# Side-chain swaps in a minibinder against molybdenum cofactor guanylyltransferase

The target is a molybdenum cofactor guanylyltransferase from Sphingomonadaceae. Its site consists mostly of loops, rich in glycine and arginine, with adjoining helices. Every structure and outcome here is predicted, and none rests on a binding measurement.

Target sequence: MRILVLAGGEGRRIGGLKPQRLLGGESLLDRALRFARAWSDEVEVADGGSDAPGIGGPLGAVAGALAKGGDFLTIACDMPFLPHDLAERLARTEAAAALAESGGRLHPVCALWRARAADGLAAYLATGRRSLHGFAEAVGYEAVEWGTDPVDAFFNINDEDDLARAEAMLSNAL

Starting binder, 68 residues in three helices: MSPEDLRKVKRLARDFVEDNAIGVDPEDYFEHFVADLLFLLRKRGFDVTEEEVREIAREAVDEYKRRR

Backbone model:
């Protein structure tokens, strides 16, 4: 199964290039790649260069991957504590898309996309919408829930406070 | 819109922008955010106008940019 690491584009993240920010001495991107490579030999970074032309954002990366055929998993590099059973549990679904969920919130950037999801892309784009959640709704999705106790495995890093919290979580489990 | 509904709508908009701004300049995609939020909020049963959604999206994008 292919894995697509959503690293984002240029320059509007913590200190510029968010995938290069360090957590426990390891870049967020390198950490995400290490996790993905435990599940697959076929790992690609989506950094804007391979996105489908004219779409952009996370949907642009998904559209580019759909054009290659086959099923694939997306993960975000700003979620440093992803659960080790992510791929296995998402793969147990049969829907065109399987989205991770925790704490009552869907995480469309952590999802399994089946090849047949491509059949709904042109119609979805014609609506003027571009969200991943909206695309998942358009093709049919199933949510797979993880608990948040003792921690939310889908915790994401958006700013310096989040990074500080992630460093604390890495060193002592609080 | 009631104050309670407005709080819920603003939280949904904040979460929406966080999930969908990866790899884009949120100003370039502003109209797509408005279109998506309008659809999402109406599907959830909120009685919103496009003008209201545009203002909510503006605030969410501005907050997103301030946190970065």
């Amino acid at each position: 199964m292919r894995i697509l690491v959503l690293a984002g584009g240029e320059g509007r993240r913590i200190g510029g290039l968010k995938p290069q920010r360090l957590l426990g001495g390891e870049s967020l991107l390198d950490r995400a790649l290490r996790f993905a490579r435990a599940w697959s030999d076929e790992v690609e970074v989506a950094d804007g260069g391979s996105d489908a032309p004219g779409i952009g954002g996370p949907l642009g990366a998904v559209a580019g991957a759909l054009a290659k055929g086959g099923d694939f998993l997306t993960i975000a590099c700003d979620m440093p504590f992803l659960p080790h059973d992510l791929a296995e549990r998402l793969a147990r679904t049969e829907a065109a898309a399987a989205l991770a969920e925790s704490g009552g919130r869907l995480h469309p950037v952590c999802a399994l996309w089946r090849a047949r999801a491509a059949d709904g892309l042109a119609a979805y784009l014609a609506t003027g919408r571009r969200s991943l959640h909206g695309f998942a709704e358009a093709v049919g999705y199933e949510a797979v829930e993880w608990g948040t106790d003792p921690v939310d495995a889908f915790f994401n890093i958006n700013d310096e406070d989040d990074l500080a919290r992630a460093e604390a979580m890495l060193s002592n489990a609080l | 819109m009631s104050p309670e509904d407005l709080r819920k709508v603003k939280r949904l908009a904040r979460d929406f922008v966080e999930d969908n701004a990866i790899g884009v300049d949120p100003e370039d995609y502003f109209e797509h955010f408005v279109a998506d939020l309008l659809f999402l909020l109406r599907k959830r049963g909120f009685d919103v106008t496009e003008e209201e959604v545009r203002e909510i999206a503006r605030e969410a994008v501005d907050e997103y940019k301030r946190r970065r």

Initially, binder helix 1 presents acidic side chains to target Arg105, helix 2 lies along target residues 128–131, and helix 3 reaches target Asp159 and Asp162. Each mutant is compared with the template, the best design so far.

## F39R and R67H

This mutant ranks lower than the starting template and cannot be placed reliably. In helix 2, binder Phe39 rests against target Arg129, which might repel an arginine. In helix 3, histidine would probably weaken binder Arg67's salt bridges to target Asp159 and Asp162.

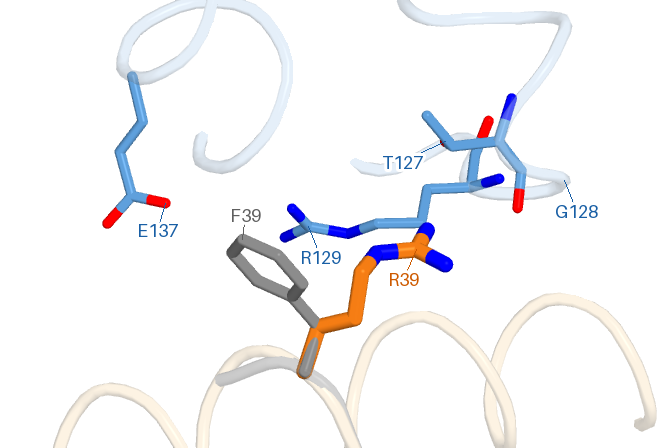
F39R overlaid on the template's pose near target Arg129 and Glu137, with the old side chain gray, the new one orange and target residues blue. In every panel, a dashed line is a polar contact in that particular model; the text counts only contacts that most of the models share.

## D19Q and D36W

Together these swaps rank worse, leaving the binding mode uncertain. Binder Asp19 (helix 1) pairs with target Arg105, while binder Asp36 (helix 2) pairs with target Arg129 and hydrogen-bonds to Ser131 and the Arg130–Ser131 backbone. Neither replacement is charged, and tryptophan seems ill suited to so polar a niche.

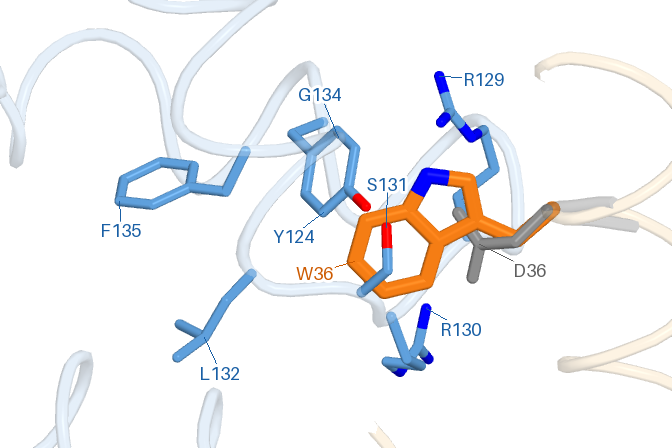
D36W overlaid on the template's pose beside target Arg129, Arg130 and Ser131.

## E18Q and F33W

The mutant ranks far higher and becomes the template. In helix 1, binder residue 18 trades a salt bridge with target Arg105 for amide hydrogen bonds to target Asn156 and Asn158. In helix 2, binder Trp33 hydrogen-bonds to the backbone of target Arg130, using a ring NH that phenylalanine lacks. Binder Leu40 also settles against target His133 and Gly134. Either swap, or both, may explain the gain.

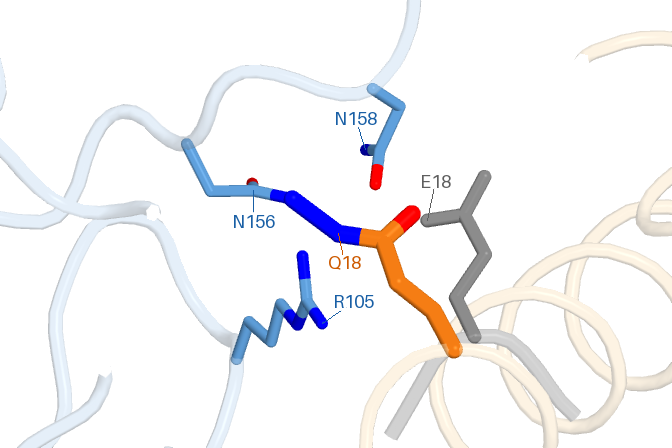
E18Q with target Arg105, Asn156 and Asn158.

## D15N, H32P and A35L

The ranking is about level, so the template stays. Binder Asn15 (helix 1) still touches target Arg105, without the salt bridge. In helix 2, binder Pro32 gives up histidine's hydrogen bond to the target Gly128 backbone but lies against Arg129 and Arg130, while binder Leu35 only grazes that loop. The lost bonds appear dispensable or compensated.

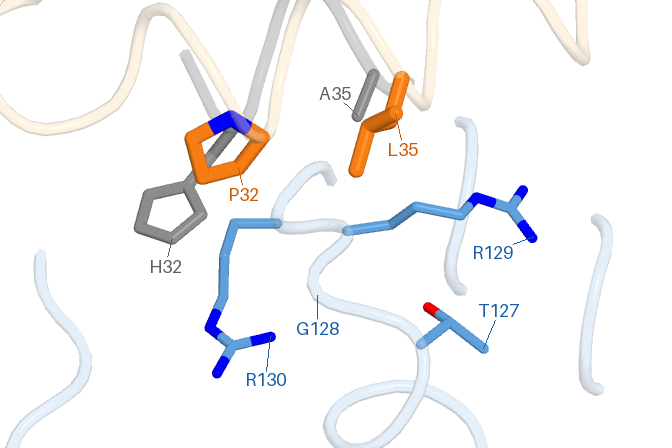
H32P and A35L beside target residues Thr127 to Arg130.

## G23P, L40F and R44Y

This combination ranks far worse. Binder Pro23, in the loop after helix 1, adds contact with target Gly8 and Pro58. In helix 2, binder Phe40 keeps leucine's partners and Tyr44 remains peripheral. However, binder Gln18, Asp19 and Asn20 all lose contacts, perhaps because replacing a flexible glycine with proline disturbs the neighbouring helix.

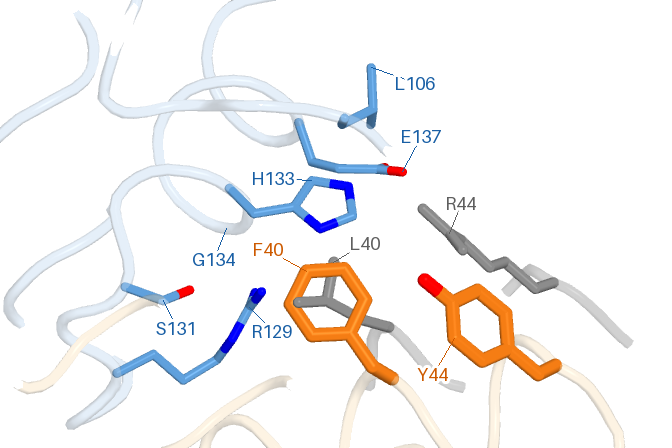
L40F and R44Y near target Leu106, His133, Gly134 and Glu137.

## G23Y and V24Q

These loop swaps rank far lower. Binder Tyr23 reaches hydrophobic target residues, including Leu6, Ile14 and Val109, that glycine left untouched. Binder Gln24 exchanges valine's contact with target Gly56 for Gly57 and a hydrogen bond to the Arg130 backbone. Yet the binder moves and its residues 18–20 again lose contacts, suggesting that bulk here displaces helix 1.

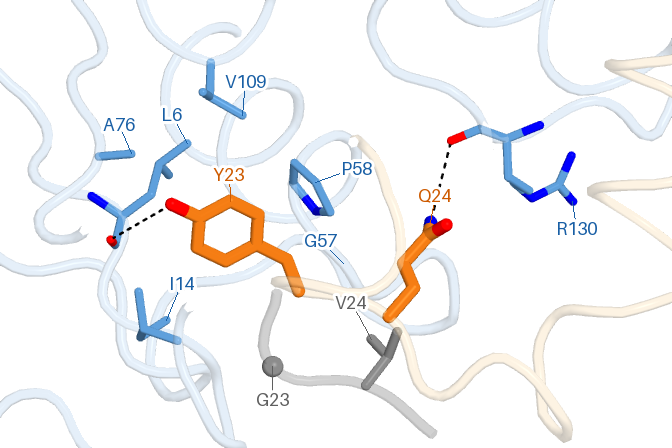
G23Y and V24Q among target Leu6, Ile14, Gly57, Val109 and Arg130.

## D15Q and I22F

The pair ranks far worse. Binder Gln15 loses the salt bridge to target Arg105. In the loop, binder Phe22 retains isoleucine's contacts with target Leu6 and Pro58 and adds Gly8, but binder Trp33 loses its hydrogen bond. The ring may be too large for the template's fit.

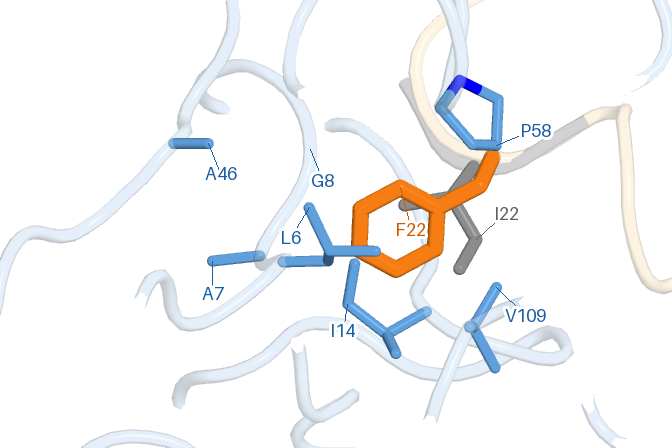
I22F near target Leu6, Gly8 and Pro58.

## I22V, K43A and K65R

A far lower ranking follows. The shorter binder Val22 keeps target Pro58 but no longer reaches Leu6, and binder Ala43 (helix 2) gives up lysine's salt bridge to target Glu137. Binder position 65 (helix 3) makes no lasting contact either way. Lost packing and lost charge pairing could both contribute.

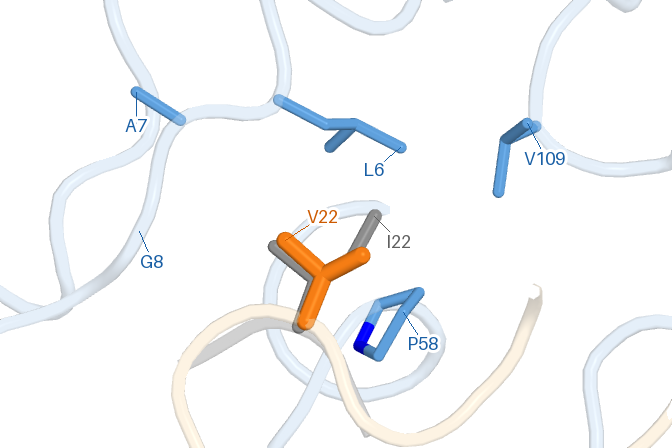
I22V near target Leu6 and Pro58.

## D15L, D19E and R44V

The mutant ranks far worse, with no dependable placement. Both swaps in helix 1 alter partners of target Arg105. Leucine removes a charge, while glutamate lengthens binder Asp19, which fits against target Pro108 and Val109 and may have little spare room. Binder Arg44 only brushes target Leu106 in the template.

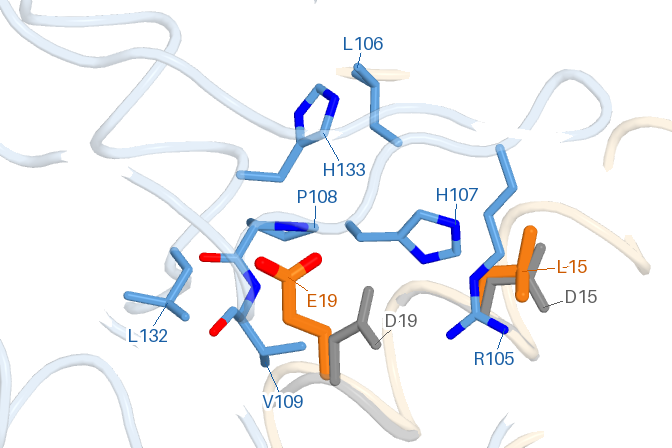
D19E and D15L overlaid on the template's pose near target Arg105, Pro108 and Val109.

## F39M and L40F

These helix 2 swaps rank far lower. Binder Met39 still meets target Arg129, but binder Phe40 keeps only His133 from leucine's His133, Gly134 and Glu137 patch. Binder Lys43 also loses packing against target Glu137. A rigid ring may fit this surface less well than branched leucine, although methionine could share the blame.

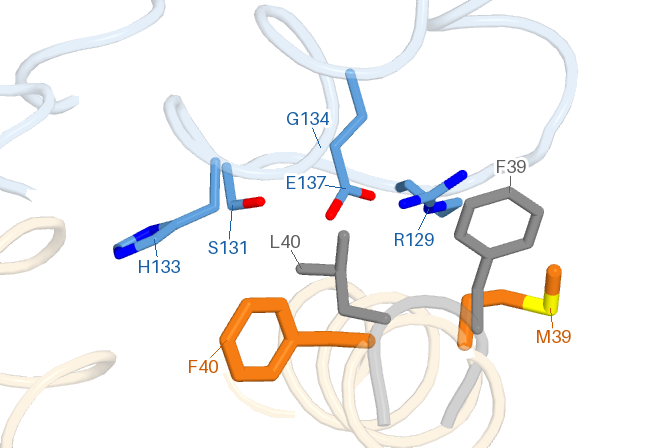
L40F and F39M beside target Arg129, His133, Gly134 and Glu137.

## D19E, I22R and R67H

This mutant ranks far worse. Binder Arg22 abandons hydrophobic packing for a salt bridge with target Asp78, and the binder repositions. Binder Asp15 and Glu19 no longer pair with target Arg105, and binder His67 disengages from target Asp159 and Asp162. The new charge pair evidently does not offset these losses.

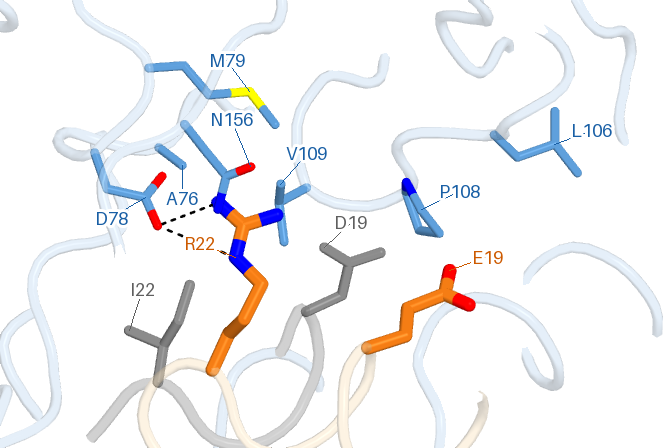
I22R and D19E near target Asp78, Pro108 and Val109.

## R67Q and R68T

The ranking is essentially unchanged, and the template is kept. Binder Gln67 forfeits the salt bridges to target Asp159 and Asp162, while terminal Thr68 leans on target Arg13, where arginine made only glancing contacts nearby. Those salt bridges therefore seem inessential.

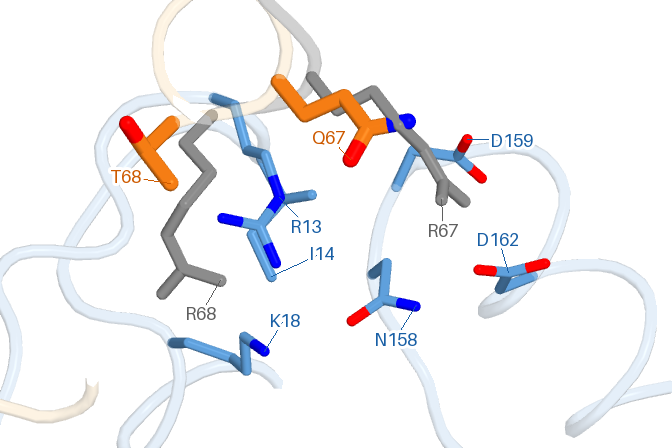
R68T and R67Q near target Arg13, Asn158, Asp159 and Asp162.

## F16Y, A35L and R67P

The mutant ranks far lower and finds no convincing position. Tyrosine adds a hydroxyl to binder Phe16 (helix 1), which rests on target Ser131, and proline could distort the end of helix 3. A35L and the loss of binder Arg67's charge each appeared in neutral mutants, so the hydroxyl or the proline is the likelier cause.

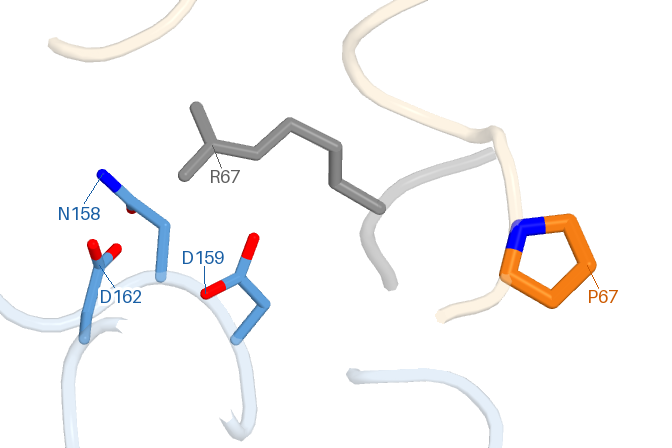
R67P overlaid on the template's pose near target Asn158, Asp159 and Asp162.

## D15E, L40M and R68A

Together the swaps rank far worse. Binder Glu15 keeps its charge but not the salt bridge to target Arg105, and Ala68, like arginine, hardly engages the target. Binder Met40 merely skims target His133, so losing leucine's packing is a plausible cause.

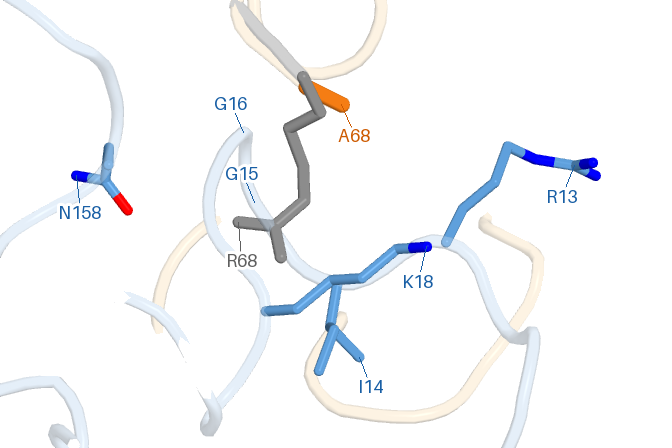
R68A near target Ile14, Gly15, Gly16 and Asn158.

## H32W and W33Y

This pair ranks far lower. Binder Trp32 lies against target Arg130 and Ser131, but the hydrogen bonds from binder positions 32 and 33 to the target Gly128 and Arg130 backbones disappear, and the binder shifts. Since a mutant with Pro32 holds its rank, added bulk at 32 or the loss of Trp33 probably matters more than losing histidine.

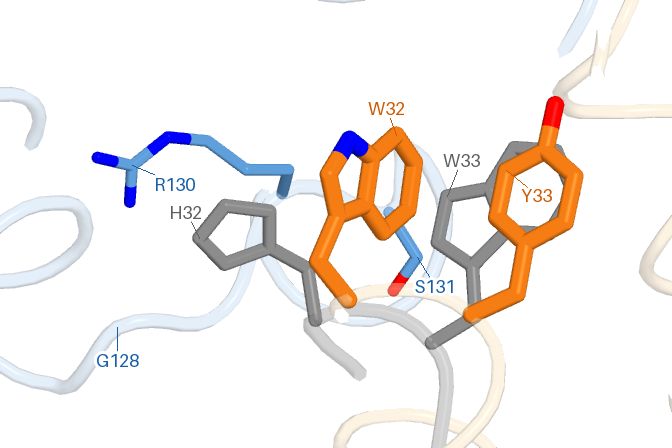
H32W and W33Y beside target Gly128, Arg130 and Ser131.

## D19E and A35G

The mutant ranks far worse, and its placement is unresolved. Glutamate again lengthens the binder's partner for target Arg105, suggesting that charge alone is insufficient at position 19. Binder Ala35 scarcely meets target Arg129, but glycine could destabilize helix 2.

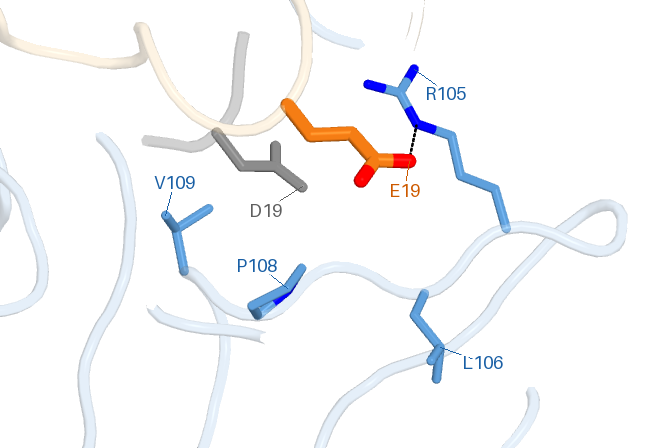
D19E overlaid on the template's pose near target Arg105, Pro108 and Val109.

## L12F, D15N and R68H

This mutant ranks higher and becomes the template. Binder position 12 (helix 1) makes no persistent target contact before or after, and Asn15 touches target Arg105 without a salt bridge. Binder His68 replaces arginine's glancing contacts with packing and a hydrogen bond to target Asn158, plus a backbone hydrogen bond to target Arg12. A largely neutral ring may suit this arginine-rich area, though no mutant isolates its effect.

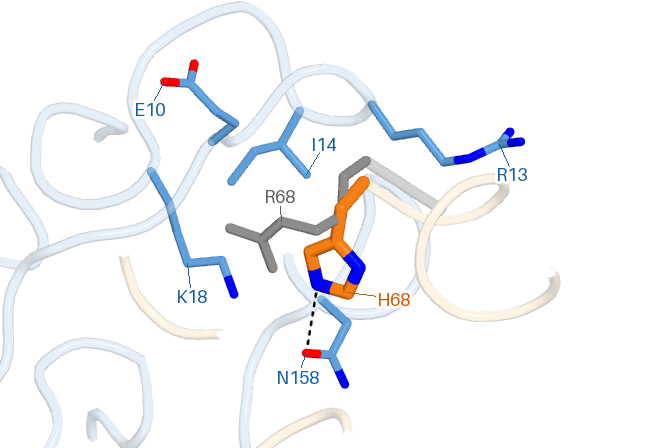
R68H near target Arg13, Lys18 and Asn158.

## The resulting design

The best design carries L12F, D15N, E18Q, F33W and R68H. It ranks far better than the start, with a confidently predicted interface.

Final sequence: MSPEDLRKVKRFARNFVQDNAIGVDPEDYFEHWVADLLFLLRKRGFDVTEEEVREIAREAVDEYKRRH

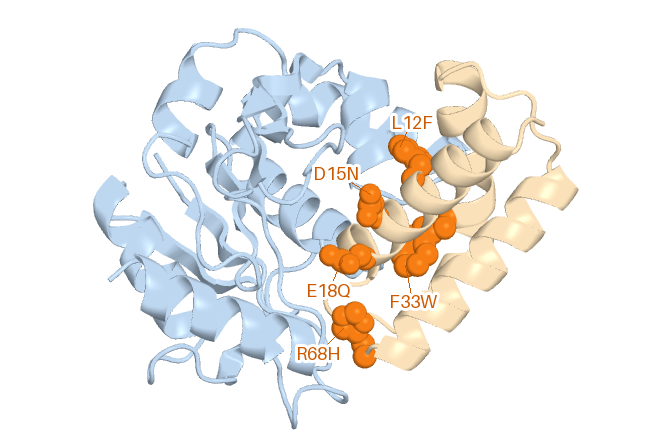
The final complex, with the target pale blue, the binder pale orange and side chains that differ from the start as orange spheres.

## What the target wants

The predictions favor short acidic side chains at binder positions 19 and 36, facing target Arg105 and Arg129, and lysine at 43, facing target Glu137. They also favor hydrogen bonding from binder Gln18 and His68 to target Asn158, and from binder Asn20 and Trp33 to the target backbone at Leu132 and Arg130.

Packing appears to depend on shape. The favored binder residues are Ile22 against target Pro58, Leu40 against target His133 and Gly134, and Phe16 and Phe39 against target Ser131 and Arg129. Charge at binder positions 15 and 67 appears optional.

The predictions argue against lengthening binder Asp19, replacing Ile22 or Leu40, and crowding the loop at Gly23, where new contacts come with losses elsewhere. Because every mutant combines swaps, these preferences remain inferences.